# Substitutions in a helical minibinder against a DUF2007 protein

A lysine near the end of a helix is the centerpiece of this site on the target, a DUF2007 domain-containing protein from Eubacteriales. It offers a binder a positive charge, a hydrocarbon stalk and an accessible backbone.

Target sequence: MALKEKALRRLGEKLTAANIPFAAGGEWLRCQLGQFAVYHTFDIVVSSADAARADKVLTKLGMRQEQPAPDGVFRCHYHFDGADVTLLAADVALETSGSAVVLGTSIPLLTESAWDAVAQLLQ

Starting binder sequence: MSMRELYRALQAANERQQNLEDQLDQAGGDGRRRRRLERELERVDAELDRLYDQLMAAAAAQQ

Structure prediction before any mutation:
Amino acid sequence: MALKEKALRRLGEKLTAANIPFAAGGEWLRCQLGQFAVYHTFDIVVSSADAARADKVLTKLGMRQEQPAPDGVFRCHYHFDGADVTLLAADVALETSGSAVVLGTSIPLLTESAWDAVAQLLQ
Amino acid sequence: MSMRELYRALQAANERQQNLEDQLDQAGGDGRRRRRLERELERVDAELDRLYDQLMAAAAAQQ
């Protein structure tokens, strides 16, 4: 419990300090919406313009493993503080609705429609 | 430095950063200790920047 929250706090703090707009998607988003009871990875979405900057932030936090992705999408996995994080960068608008507060750090939440758009690009 | 050695160096620096951040969380209101830890974190952050740049340059050279 606390270890995974620490990882997300650190991630949110570093991305905010770097002035990188981001938002949560995937399983963790579904948990925040009350749709899932468990999650295994933190999916973080940024625009394609911010992909390199976000990748640098996450690579400096932990172990990096780039993943296959469709053209126009950057996908990379990272492991740190006992958590698995996926960075997804695509040419999409980061439409958000509210945020989750994790150990005092605010994590913006993608709308369901924005996440569906990102998920469709991964097909 | 090889890609494998760069990843190992990055992992080692990540671990030092994590340890220093944990110590900073534990320092409370001890301003002298906090400032020392912050300076050490700045040095580790600079090392991580250099290693990341080397990693990206090595990756580019291999394609």
């Amino acid at each position: 419990m606390a270890l995974k929250e620490k990882a997300l706090r650190r991630l949110g703090e570093k991305l905010t300090a770097a002035n990188i707009p981001f938002a949560a998607g995937g399983e963790w988003l579904r948990c925040q919406l009350g749709q899932f009871a468990v999650y295994h990875t933190f999916d973080i979405v940024v625009s394609s313009a911010d992909a390199a900057r976000a990748d640098k932030v996450l690579t400096k936090l932990g172990m990096r493993q780039e993943q296959p992705a469709p053209d126009g999408v950057f996908r990379c996995h990272y492991h740190f503080d006992g958590a698995d994080v996926t960075l997804l960068a695509a040419d999409v608008a980061l439409e958000t609705s509210g945020s989750a507060v994790v150990l005092g750090t605010s994590i913006p939440l993608l709308t369901e429609s924005a996440w569906d758009a990102v998920a469709q690009l991964l097909q | 430095m090889s890609m494998r050695e760069l990843y190992r160096a990055l992992q080692a620096a990540n671990e030092r950063q994590q340890n220093l951040e944990d110590q900073l969380d534990q320092a409370g209101g001890d301003g002298r200790r906090r400032r020392r830890l912050e300076r050490e974190l700045e040095r580790v952050d600079a090392e991580l920047d250099r290693l990341y740049d080397q990693l990206m340059a090595a990756a580019a050279a291999q394609q």

That lysine is Lys60, and the 63-residue binder's second helix lies against it and target Lys56. The first helix also reaches a basic patch formed by target Lys6, Arg9, Arg10 and Lys14.

All structures and outcomes here come from computation, not measurement. Each candidate is made from, and compared with, the best design so far, called the template.

## Y7L, E21D and D49E

Binder Tyr7 grazes target Arg64, Glu21 forms salt bridges with target Arg10 and Lys14, and Asp49 pairs with target Lys56 and Lys60. The candidate scores far below the starting design. The binder sits differently, with Asp21 bridging target Lys14 and Lys60 and Glu49 lacking a steady partner. Charge is conserved, so side-chain reach may matter.

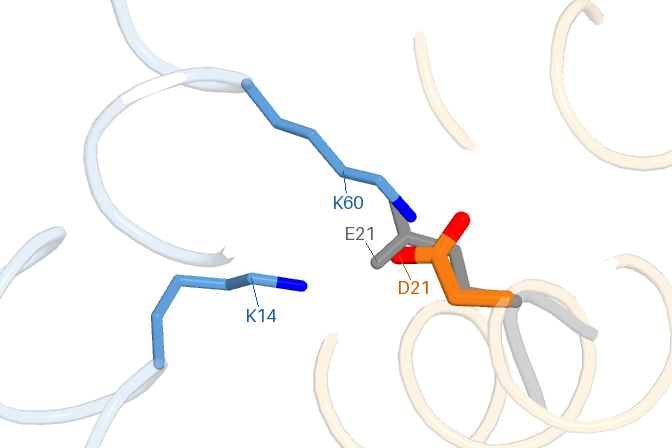
E21D with the old binder overlaid on the new pose, showing the old side chain in gray, the new in orange, and target Lys14 and Lys60 in blue. Throughout, dashed lines are the polar contacts of just the one model drawn; some don't hold up in repeat predictions, and the text doesn't count them.

## N14Q and E21D

Binder Asn14 hydrogen-bonds to the backbone of target Lys60 and rests on Leu61, while Glu21 pairs with target Arg10 and Lys14. Together, the substitutions are predicted to be highly advantageous, and both enter the template.

Gln14 bonds to the backbone of target Thr59 and lies against Leu61 and Gly62. Asp21 pairs with target Lys6 and Arg9 and leans on Arg10, though it sits near the like-charged Glu13. Elsewhere, binder Gln17 gains a bond to the target's Lys60 backbone, while Asp25 and Asp53 gain salt bridges to target Lys6 and Lys56, respectively. A longer amide and a shorter acid may seat the whole binder better, but neither can be credited alone.

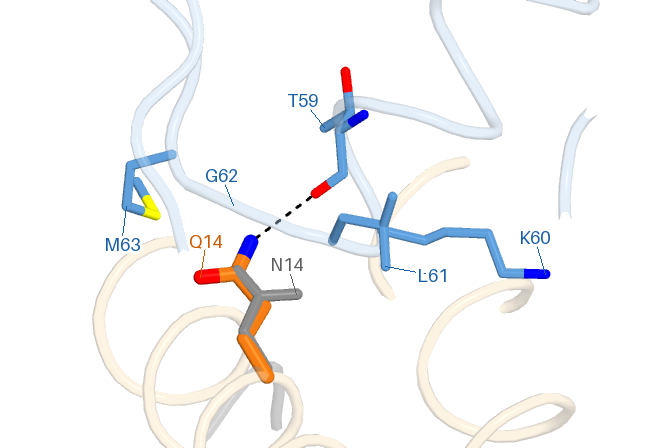
N14Q beside target Thr59 through Met63.

## D25Q and D45Q

Binder Asp25 pairs with target Lys6 and Arg9, and Asp45 with target Lys60. Swapping both for glutamine is predicted to be severely damaging. No reliable binding arrangement emerges, plausibly because neutral amides cannot replace salt bridges.

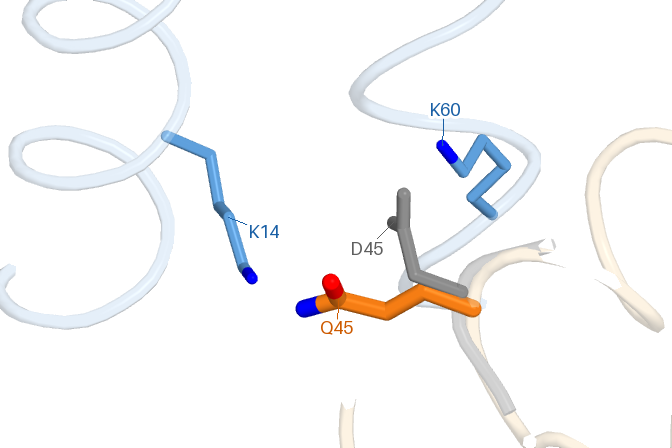
D45Q overlaid on the template's pose, near target Lys14 and Lys60.

## D45N, L48V and D49E

Binder Asp45, Leu48 and Asp49 surround target Lys60, and Asp49 also reaches target Lys56. This candidate scores far below the template and cannot be placed with confidence. Removing a charge, shortening the leucine and lengthening an acid probably spoil the fit around the lysine.

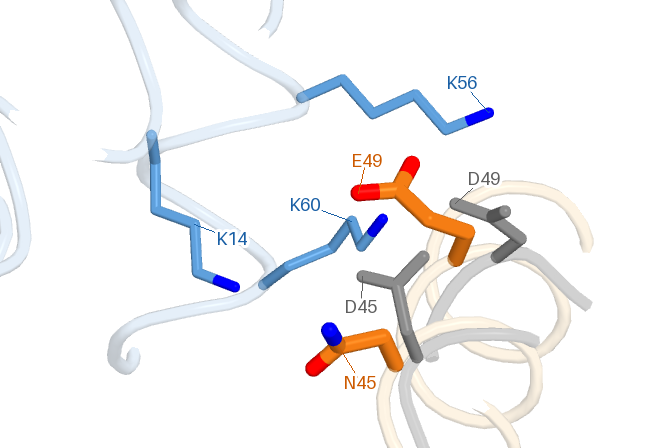
D49E and D45N overlaid on the template's pose, with target Lys14, Lys56 and Lys60.

## Q11E, D21F and D22L

Binder Gln11 brushes target Met63, Asp21 pairs with target Lys6 and Arg9, and Asp22 shares that lysine. The combination is predicted to be very damaging, leaving the binder's position uncertain. Hydrophobic side chains are likely poor replacements for acids facing a basic patch.

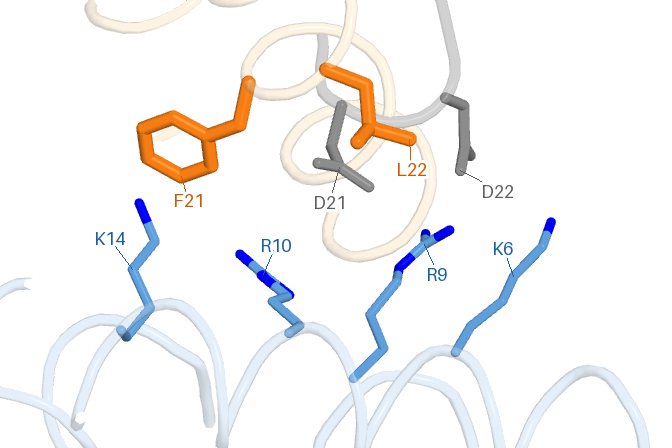
D21F and D22L with target Lys6, Arg9, Arg10 and Lys14.

## Q14E and Y52F

Binder Gln14 bonds to the backbone of target Thr59, and Tyr52 rests against target Lys56 and Thr59. The result scores far below the template, with no dependable pose. Glutamate cannot donate a hydrogen bond to a backbone carbonyl as glutamine can, which may contribute, although the tyrosine hydroxyl is lost too.

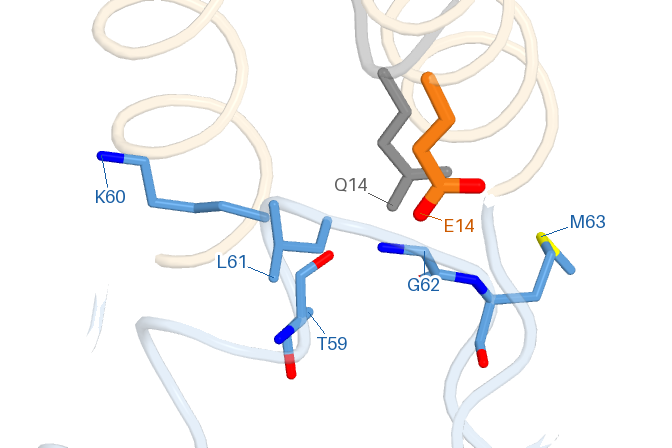
Q14E beside target Thr59 through Met63.

## Q14K and Q17S

Binder Gln14 and Gln17 bond to the target backbone at Thr59 and Lys60, respectively. Replacing them is predicted to be strongly damaging. Binder Lys14 still bonds to the backbone of target Thr59 and adds Gly62, while Ser17 turns to target Arg10. Losing the target's Leu61 packing and Lys60 backbone bond may outweigh these gains.

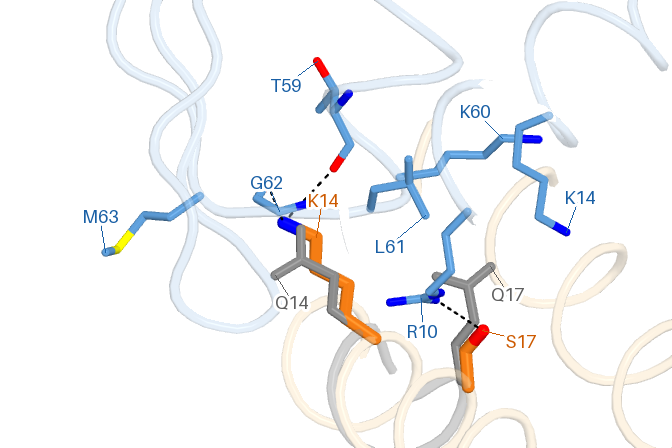
Q14K and Q17S with target Arg10, Lys14 and Thr59 through Met63.

## Q11V, Q17Y and L48E

Binder Gln11 skims target Met63, while Gln17 bonds to the backbone of target Lys60 and Leu48 packs against that lysine. The candidate scores far below the template, and its placement is unresolved. A bulky ring and an acid may disrupt both ways of holding the lysine.

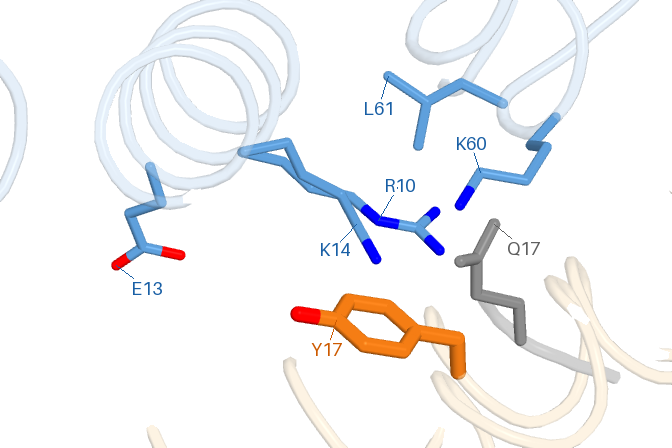
Q17Y with target Arg10, Glu13, Lys14, Lys60 and Leu61.

## D49N and D53T

Binder Asp49 pairs with target Lys56 and Lys60, and Asp53 with target Lys56. Neutralizing both is predicted to be highly damaging. No convincing complex forms, suggesting that the second helix needs negative charge here.

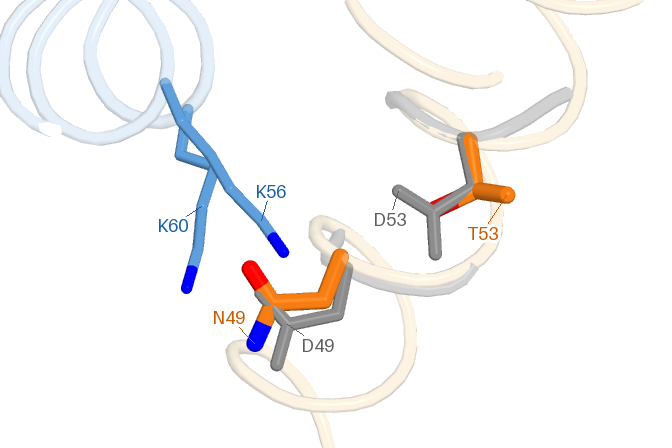
D49N and D53T overlaid on the template's pose, with target Lys56 and Lys60.

## Y7I, Q14M and D25E

Binder Tyr7 rests on target Met63, Gln14 bonds to the target's Thr59 backbone, and Asp25 pairs with target Lys6 and Arg9. This set scores far below the template. Ile7 has no steady partner, Met14 only packs against target Gly62, and Glu25 keeps just target Arg9. Binder Asp21 shifts its salt bridges to target Arg10 and Lys14. Methionine's inability to donate the backbone bond is one likely cost.

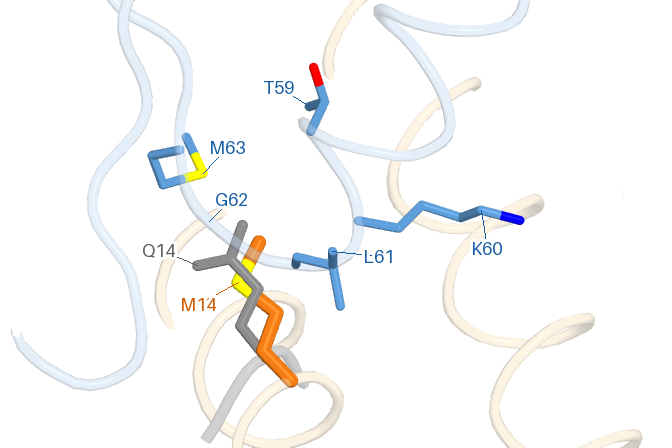
Q14M beside target Thr59 through Met63.

## D21Y and L48Y

Binder Asp21 pairs with target Lys6 and Arg9, and Leu48 lies against target Lys60. Tyrosines at both positions are predicted to be severely damaging. Without a trustworthy pose, lost charge and added bulk remain only plausible explanations.

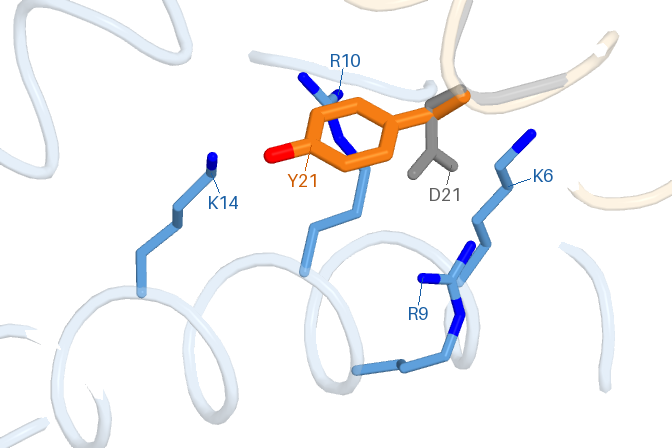
D21Y overlaid on the template's pose, with target Lys6, Arg9, Arg10 and Lys14.

## Q11R, Q14N and D21E

Binder Gln11 grazes target Met63, Gln14 bonds to the target's Thr59 backbone, and Asp21 pairs with target Lys6 and Arg9. The candidate, which restores the starting residues at 14 and 21, scores below the template. Arg11 finds no steady contact, Asn14 bonds to target Arg10 and the Leu61 backbone, and Glu21 returns to target Arg10 and Lys14. This supports a preference for Gln14 with Asp21.

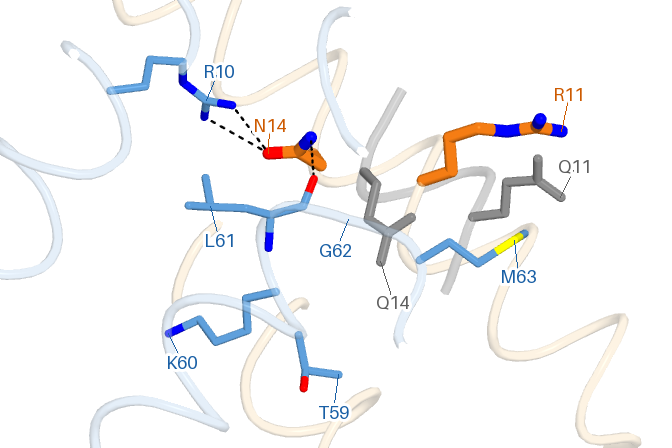
Q14N and Q11R with target Arg10 and Thr59 through Met63.

## L10F, Q11R and Q18A

Binder Leu10 lightly touches target Thr59 and Met63, Gln11 brushes that methionine, and Gln18 hydrogen-bonds to target Asp81. This candidate scores above the template and replaces it, carrying all three substitutions forward.

Phe10 packs against target Thr59 and Lys60, and Arg11 against target Met63. Ala18 makes only glancing contacts, and the salt bridges from binder Asp25 to target Lys6 and binder Asp53 to target Lys56 disappear. Better packing seems to outweigh these losses. Arg11 has no steady contact in the preceding candidate, so its role may depend on its neighbors.

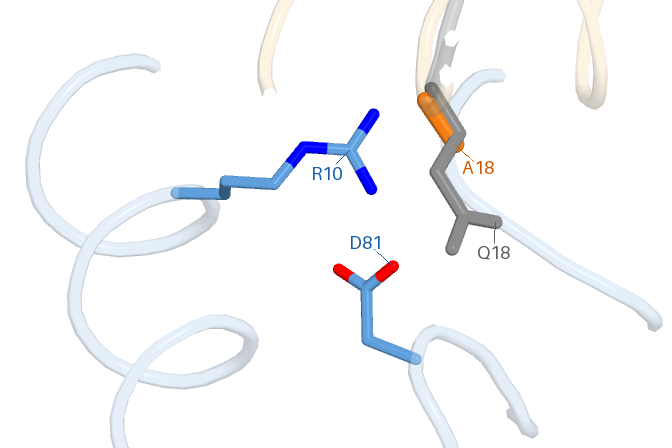
Q18A with target Arg10 and Asp81.

## R11Y and D49Y

Binder Arg11 lies on target Met63, and Asp49 pairs with target Lys56 and Lys60. The substitutions are predicted to be very damaging, and the binder has no clear placement. Losing the salt bridges is a likely cause.

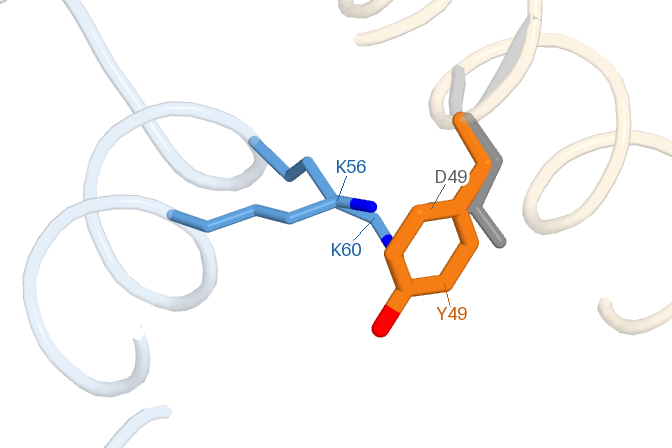
D49Y overlaid on the template's pose, with target Lys56 and Lys60.

## Q14L, D22Q and Y52Q

Binder Gln14 now bonds to the backbone of target Thr59 and Gly62, Asp22 pairs with target Lys6, and Tyr52 covers target Lys56 and Thr59. The candidate scores far below the template and yields no reliable pose. Giving up an amide, a charge and a ring together probably removes too much support.

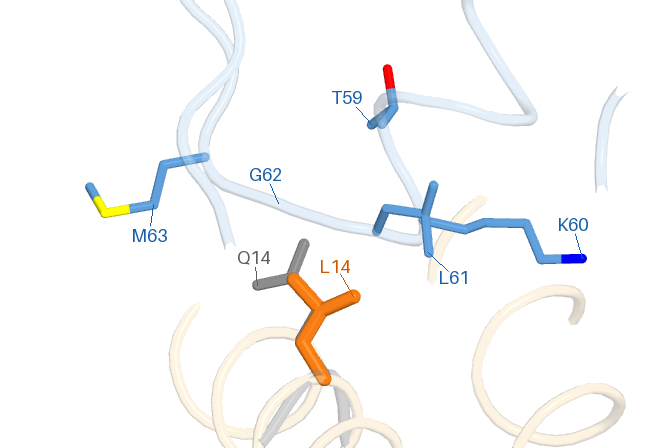
Q14L overlaid on the template's pose, beside target Thr59 through Met63.

## A18W and D21E

Binder Ala18 skims target Lys6, Arg10 and Asp81, while Asp21 pairs with target Arg9 and leans on Arg10. These changes are predicted to be strongly damaging. Trp18 bonds to the target's Leu61 backbone and packs against Leu61 and Phe80, Glu21 pairs with target Arg10, and binder Asp25 and Asp53 regain their lost salt bridges. Binder Gln14 loses its packing against target Leu61, but the contacts do not readily explain so large a drop.

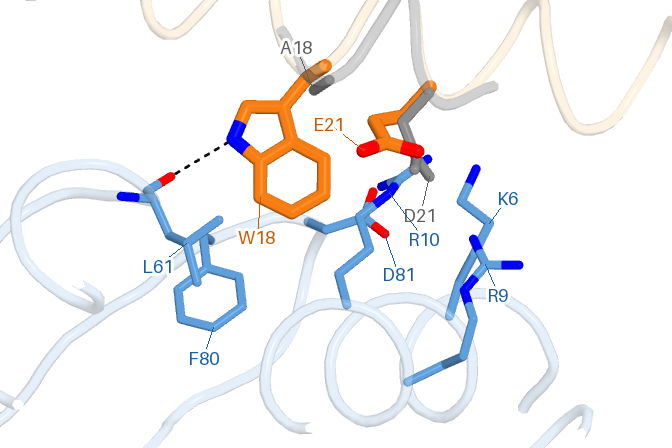
D21E and A18W with target Lys6, Arg9, Arg10, Leu61, Phe80 and Asp81.

## The resulting design and what the target asks for

The best design combines L10F, Q11R, N14Q, Q18A and E21D. It scores far above the start, and its interface is predicted with confidence.

Final binder sequence: MSMRELYRAFRAAQERQANLDDQLDQAGGDGRRRRRLERELERVDAELDRLYDQLMAAAAAQQ

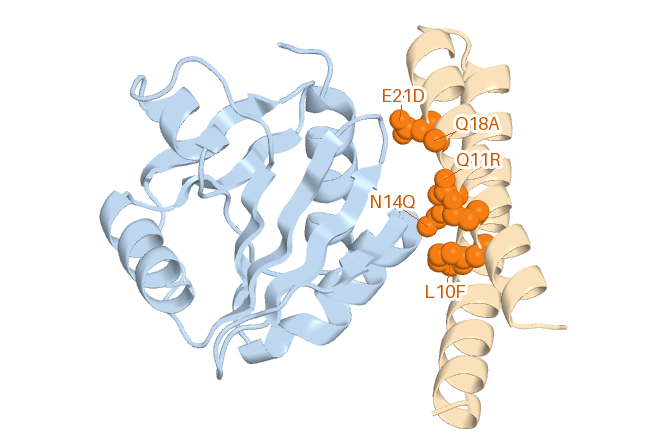
The final complex, with the target pale blue, the binder pale orange and side chains that differ from the start as orange spheres.

The predictions favor short acids facing the target's basic residues: binder Asp21, Asp22 and Asp25 toward target Lys6 and Arg9, and binder Asp45 and Asp49 toward target Lys56 and Lys60. Between these groups, they favor glutamines at binder positions 14 and 17, whose amides bond to the target backbone at Thr59, Lys60 and Gly62. Binder Phe10, Leu48 and Tyr52 supply nonpolar surface against target Lys56, Thr59 and Lys60, while the long side chain of binder Arg11 covers target Met63. A small alanine suffices at position 18.

Because the substitutions come in groups, each positional preference is an inference. On that basis, the predictions argue against neutralizing or lengthening the interface aspartates, replacing the backbone-binding glutamines, or introducing large rings at binder positions 17, 18, 21, 48 and 49.